# Shaping a nanobody against ribonuclease P protein component 1

The target was ribonuclease P protein component 1 from the DPANN group of archaea, a subunit of the enzyme that trims precursor transfer RNA. The site comprised a helix near its N terminus, an adjoining stretch of strand, and short helices near its C terminus.

Target sequence: MKHKLSDVLKHEFVGREIEIISCTNPSLVGKKGVVVDETKNTFTIDEKGTFKKVLKSHIIFRTKFQGKVLEIDGKELVFRPEDRIKRR

Starting nanobody: QVQLQESGGGLVQAGGSLRLSCAASGRTSSIMDMGWFRQAPGKEREFVAAIDLEGDSTYDADSVKGRFAISRDNAKNTVYLQMNSLKPEDTAVYYCAALTILANDGIITLKVYWGQGTQVTVSS

Predicted structure:
């Protein structure tokens, strides 16, 4: 593979499946969904046809990148916050 | 596990220049991206600029585009912010940040380390 793991931060998360492993709302722990929208501070995930909007700072989540499991605390997603999400 | 020390701040007149430095120590092999953020009194900390490990990609906030340039010297584990055409609105505490990646039990974790900040004051 030609990419560094930090390259995950250079792309929006739309289209990636995430699993919430910790959340300020305990009912979301263990939920998996595809990210359908990302803003500076939020993800919207599609969990089996139900859309949930969550604050990035409220979750720790897992996603796969280049065959590896990444565990990310949403509070750590600080690089390029103003430019992280391209306009649709 | 990573310590960051900023330097180069100070008082400068509008239109002037400053160069900030941030030296990293500790587990520097885990550092990927490095960057600069700033916080003015009464405002949230905001992104200024970032550079990837190999220096191939840089990113600038719109408010500083064309005026600030980030660079890094990996042999010295140091990142720099060249600030030109400074304006009073650039007055802030400037913080260095380092994104690290650690593998533990087959899971890859991202962590950001922060410096303590250096004051930049731009007088009119």
């Amino acid at each position: 593979m030609k990419h560094k793991l930090s390259d995950v931060l250079k792309h929006e998360f739309v289209g990636r499946e995430i699993e919430i492993i910790s959340c300020t709302n305990p009912s979301l722990v263990g939920k998996k969904g595809v990210v359908v929208d990302e803003t500076k501070n939020t993800f919207t995930i599609d969990e089996k046809g139900t859309f949930k909007k969550v604050l990035k700072s409220h979750i720790i989540f897992r996603t796969k990148f280049q065959g590896k499991v990444l565990e990310i605390d949403g509070k750590e997603l600080v690089f390029r916050p103003e430019d992280r999400i391209k306009r649709r | 596990q990573v310590q960051l020390q900023e330097s180069g701040g100070g008082l400068v007149q509008a239109g002037g220049s400053l160069r900030l430095s941030c030296a990293a120590s500790g587990r520097t092999s885990s550092i990927m991206d490095m960057g600069w953020f700033r916080q003015a009194p009464g405002k949230e900390r905001e992104f200024v600029a970032a550079i990837d490990l190999e220096g191939d990609s840089t990113y600038d906030a719109d408010s500083v585009k064309g005026r600030f340039a980030i660079s890094r010297d990996n042999a010295k584990n140091t990142v720099y912010l060249q600030m030109n055409s400074l304006k009073p609105e650039d007055t802030a505490v400037y913080y260095c940040a380092a994104l690290t990646i650690l593998a533990n039990d087959g899971i890859i974790t991202l962590k950001v380390y922060w410096g303590q900040g250096t004051q930049v004051t731009v007088s009119s």

Every structure and outcome here came from computation, not from an assay. Each mutant was compared with its parent, the best design up to that point. Edits always refer to the binder, and numbering runs sequentially along each chain rather than by an antibody scheme.

## CDR1 and CDR2

Had the binder taken on G35P, the predicted result would have been a large loss of binding. Binder G35 had only grazed target F79, yet the mutant could not be placed reliably. Proline may have crowded this spot or distorted the backbone.

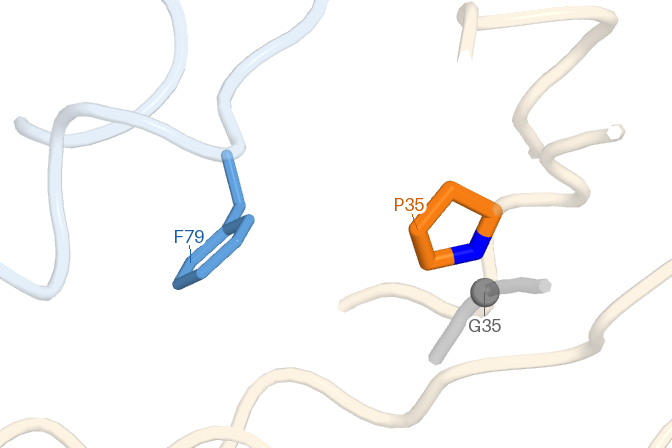
G35P beside target F79, with the old side chain gray, the new one orange and target residues blue. Each close-up shows one of several predicted models, with close polar atoms joined by dashes; some don't hold up in repeat predictions, and the text doesn't count them.

In our computational screen, E54L was predicted to strengthen binding greatly, and this mutant became the parent. The glutamate had brushed target K4 and the leucine merely brushed target H3, so the benefit was probably indirect. Binder M32 and I107 gained contact with target L5 and V69, respectively, and binder D33 hydrogen-bonded to target S6. Losses included the salt bridge from binder D52 to target K4.

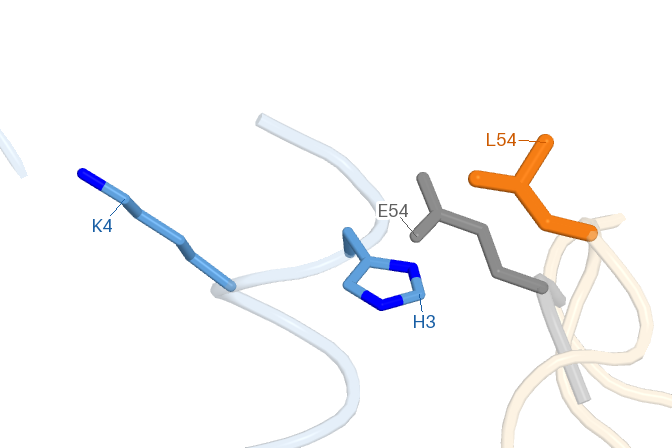
E54L near target H3 and K4.

## Contacts across the binding loops

Our model suggested that T109V hindered recognition of the target. Threonine had rested against target E71, which valine scarcely reached. A purely nonpolar side chain may have suited that acidic neighbour less well, although binder L110 gained a backbone hydrogen bond with it.

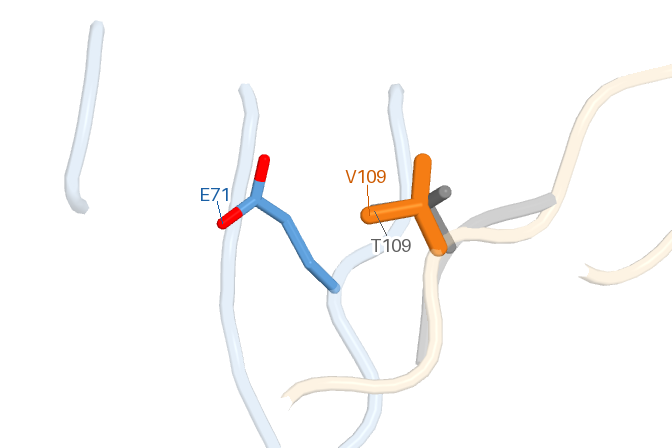
T109V beside target E71.

With L54Y, the expected result was a loss of binding. Both side chains only skimmed target H3, so the contacts did not explain the difference.

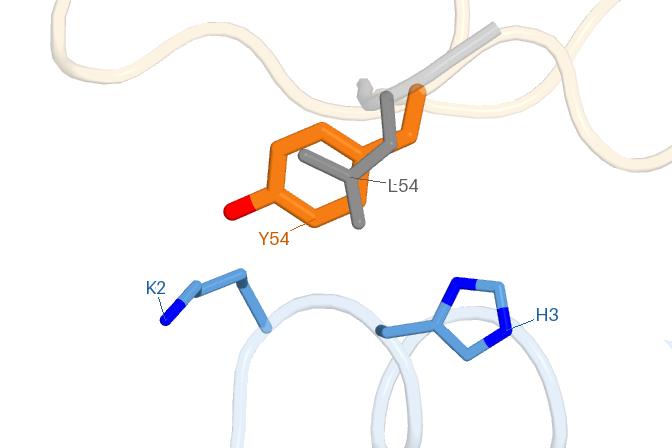
L54Y near target K2 and H3.

G35K was predicted to weaken binding severely. Where glycine had lain near target F79, there was probably no room for a long, charged side chain, and no dependable complex emerged.

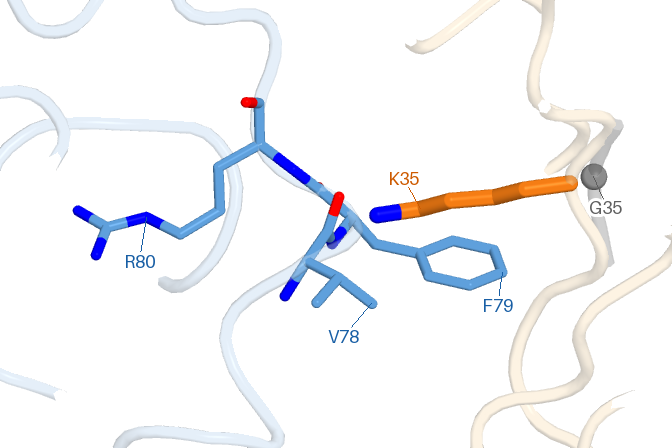
G35K laid onto the parent's pose, with target V78, F79 and R80.

Modelling suggested that M32L+D105G+V112T hindered recognition. Binder M32 had touched target K2, L5 and S6, whereas leucine kept only S6. Binder T112 added a hydrogen bond to target E76 but gave up valine's packing against target E76, V78 and F79. Binder position 105 made no lasting contact in either form. Reduced nonpolar packing was a plausible cause, though no edit was isolated.

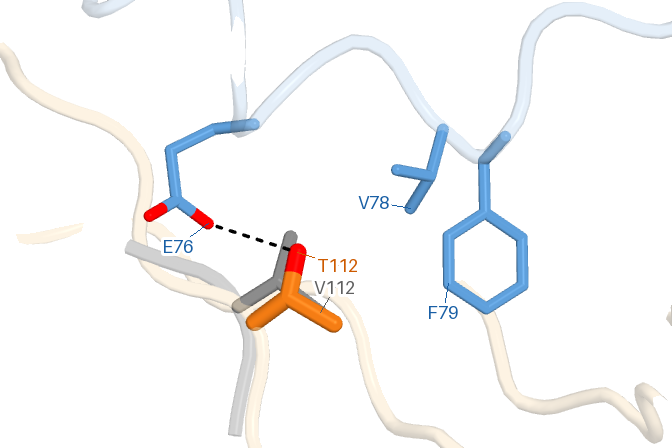
V112T with target E76, V78 and F79.

On taking D33F+L54E+T109R, the binder showed a predicted improvement in binding, and the mutant became the parent. At binder position 33, a hydrogen bond to target S6 and a salt bridge to target K10 gave way to an aromatic ring lying against S6, L9, K10 and F79. The restored binder E54 now lay against target K4 and hydrogen-bonded to S6. Binder R109 formed a salt bridge with target E71, despite approaching the like charge of target R62. No single edit could be credited, but glutamate's new contacts suggested that its value depended on its neighbours.

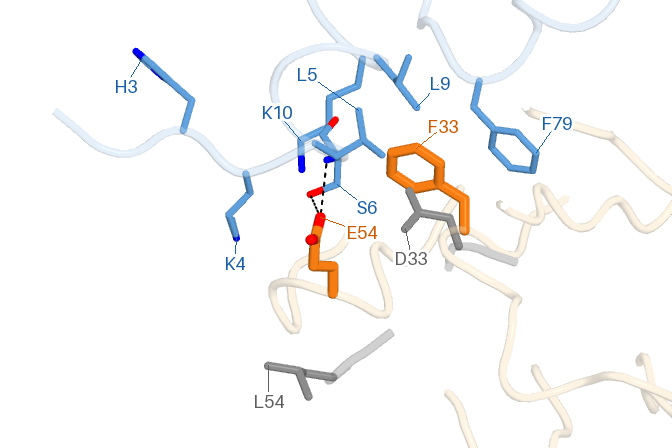
D33F+L54E with target H3 through S6, L9, K10 and F79.

## The surface around target L9 and F79

In the screen, F33G was predicted to weaken binding sharply. Glycine removed the ring that had spanned the target's N-terminal helix and F79, and the binder had no well-defined placement. That space apparently needed a side chain.

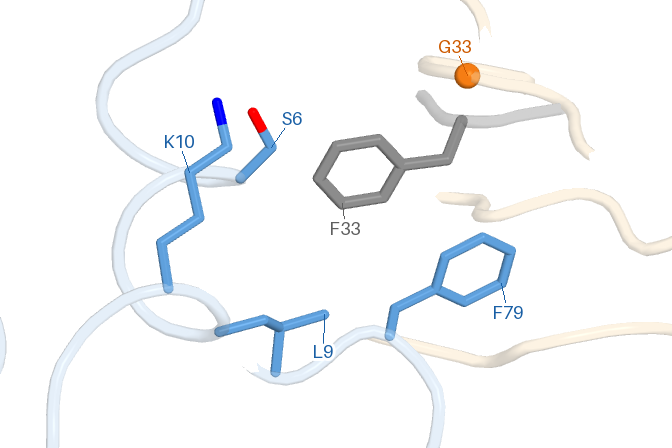
F33G with target S6, L9, K10 and F79.

Our model suggested that L110K greatly hindered recognition. Leucine had nestled against target L9 and I72, while the mutant found no convincing fit. Burying a charge among those hydrocarbon side chains was probably too costly.

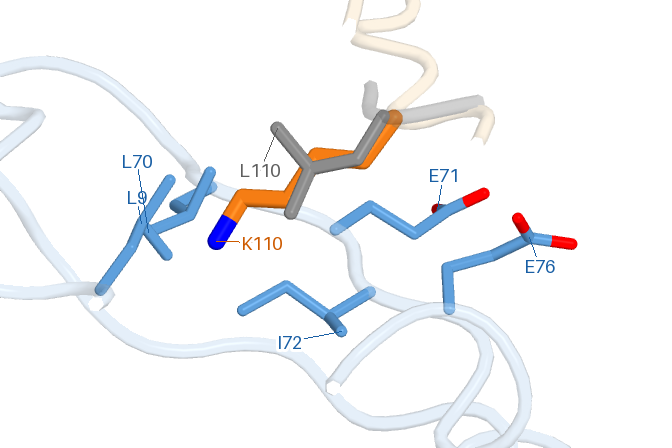
L110K laid onto the parent's pose, with target L9, L70, E71, I72 and E76.

Had the binder adopted F33L+G35T+I108L, a large loss of binding would have been expected. In the parent, binder F33 and G35 bordered target F79, while binder I108 leaned on target K68 and L70 and paired its backbone with V69 and E71. The mutant gave no trustworthy arrangement. Earlier results made G35T a suspect, but the other edits could have contributed.

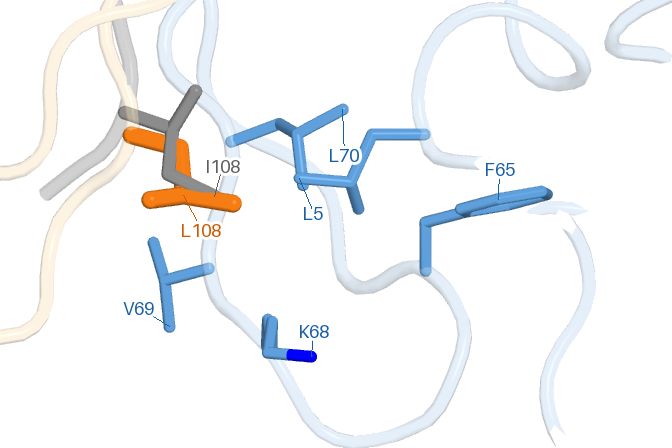
I108L with target L5, F65, K68, V69 and L70.

G35A was predicted to weaken binding greatly. Alanine made no persistent target contact, binder A50 lost target F79, and binder E54 lost part of its hold on target S6, although binder Y59 gained a hydrogen bond to target K10. Even a methyl group seemed to disturb the fit, implying that glycine's small size or backbone freedom mattered.

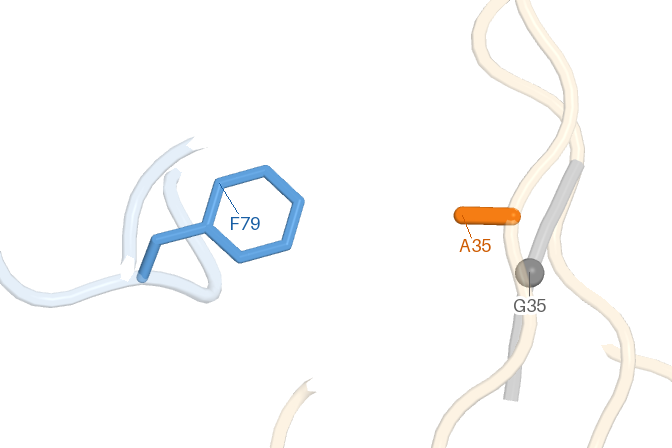
G35A beside target F79.

The calculations suggested that A98I+I108D+L110G severely hindered recognition. Binder A98 had been only lightly in touch with target F79, but binder I108 and L110 had covered a nonpolar patch including target L70, I72 and L9. Substituting a charge and a gap there plausibly explained why no reliable complex appeared, though the effects could not be separated.

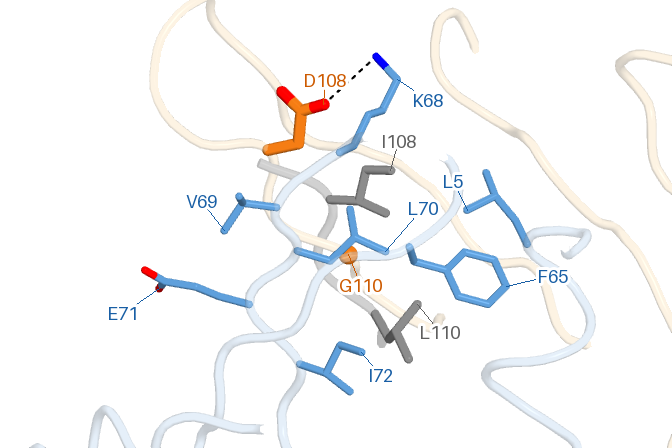
I108D+L110G with target L5, F65 and K68 through I72.

## The target's terminal helices

With D52H, the computed result was a large loss of binding. Aspartate had formed a salt bridge with target K10. Histidine kept a hydrogen bond to target S6 and removed a like-charge approach to target D7, but lost the bridge, while binder E54 lost contacts with target K4 and S6. The acid probably helped hold CDR2 against this helix.

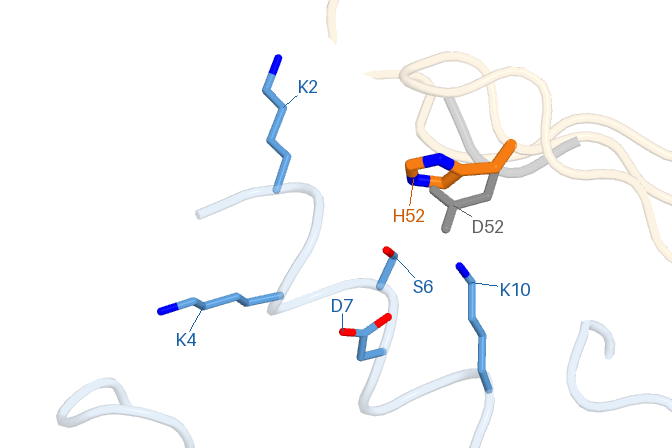
D52H with target K2, K4, S6, D7 and K10.

In our screen, A97Y was predicted to strengthen binding, and it was carried forward. Tyrosine kept alanine's contact with target F79 and added a hydrogen bond to that residue's backbone, which a methyl side chain cannot offer. The binder also shifted: its F33 left target S6 and L9 and reached P81, and its framework residues F37 and F47 met target R84. The gain may have reflected both the bond and the new seating.

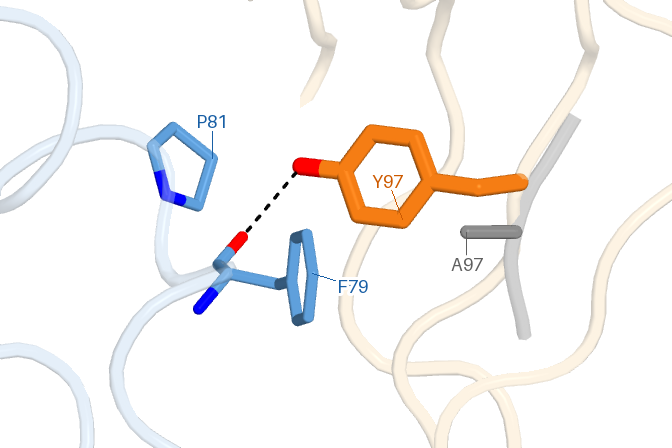
A97Y with target F79 and P81.

Our model suggested that F33D+E54S+N104R strongly hindered recognition. Binder D33 formed a salt bridge with target K10 but lacked the ring's packing against K10 and P81. Binder S54 lost glutamate's salt bridges to target K4 and K10 and its hydrogen bond to S6. Binder position 104 had no stable contact before or after, so the first two edits were the likelier causes.

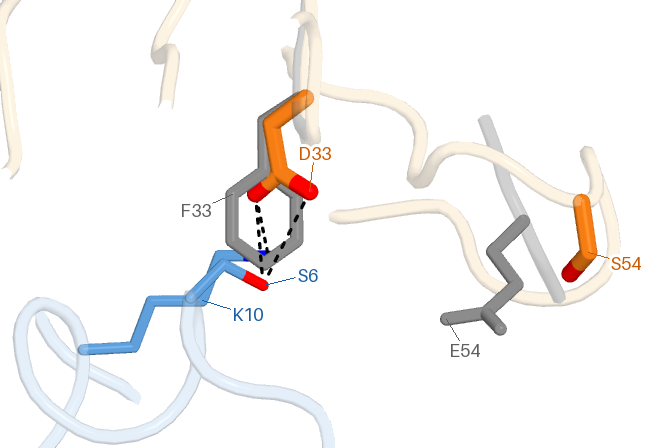
F33D+E54S with target S6 and K10, the parent laid onto the mutant's pose.

Had the binder taken on Y59F, essentially no change in binding would have been expected, and the parent was retained. Either ring lay against target P81, E82 and I85, suggesting that the hydroxyl added little.

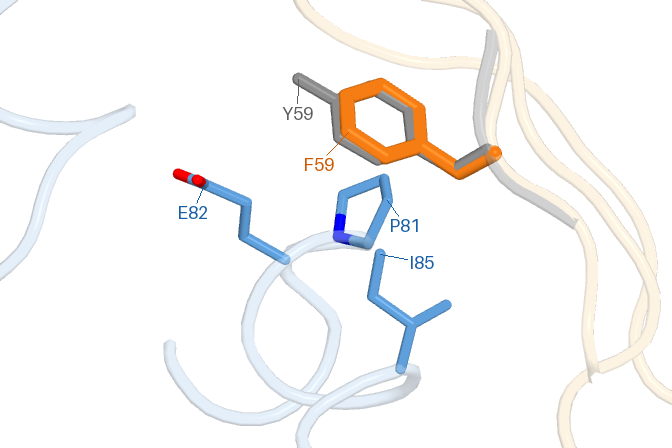
Y59F with target P81, E82 and I85.

Y97I+L99V+R109N was predicted to weaken binding greatly, and the mutant's placement was uncertain. The edits removed the tyrosine that bonded to target F79, shortened the leucine against target R80, and eliminated the charge paired with target E71. Any of these could have mattered.

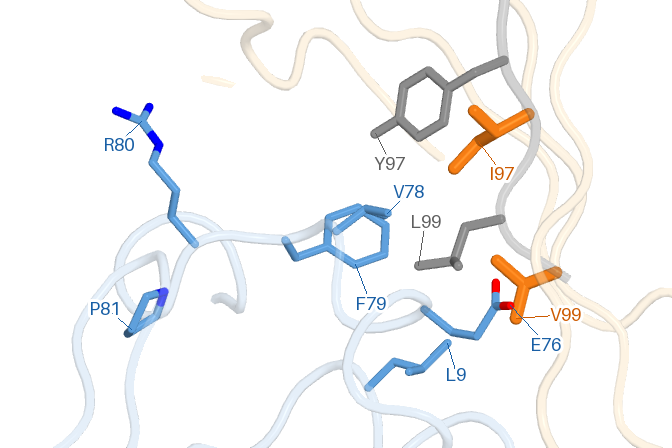
Y97I+L99V with target L9, E76 and V78 through P81.

## The whole interface

The best design carried D33F+A97Y+T109R, the earlier E54L having been reversed. It was predicted to bind far better than the starting nanobody, and its interface was modelled with confidence.

Final sequence: QVQLQESGGGLVQAGGSLRLSCAASGRTSSIMFMGWFRQAPGKEREFVAAIDLEGDSTYDADSVKGRFAISRDNAKNTVYLQMNSLKPEDTAVYYCYALTILANDGIIRLKVYWGQGTQVTVSS

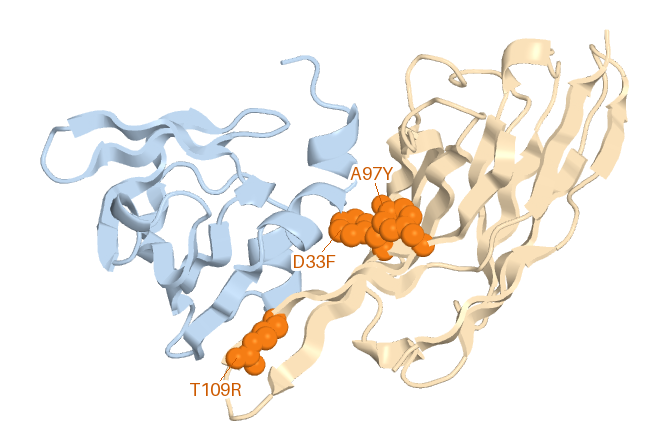
The final complex, with the target pale blue, the binder pale orange and side chains that differ from the start as orange spheres.

Along the target's strand, the predictions favored nonpolar binder residues at 108 and 110, with the backbone of I108 paired to target V69 and E71 and the side chain of L110 against target L9 and I72. Binder R109 supplied a positive partner for target E71, though it was never tested alone.

At the N-terminal helix, they favored an acid at binder position 52 facing target K10, accompanied in the final setting by binder F33 and E54. Around target F79, P81 and R84, they favored an aromatic face: binder Y97 with its hydrogen bond, the unedited F37 and F47, and either tyrosine or phenylalanine at 59.

The predictions argued against replacing binder G35, even with alanine, and against putting lysine at 110, stripping the side chain from 33, or giving up the acid at 52.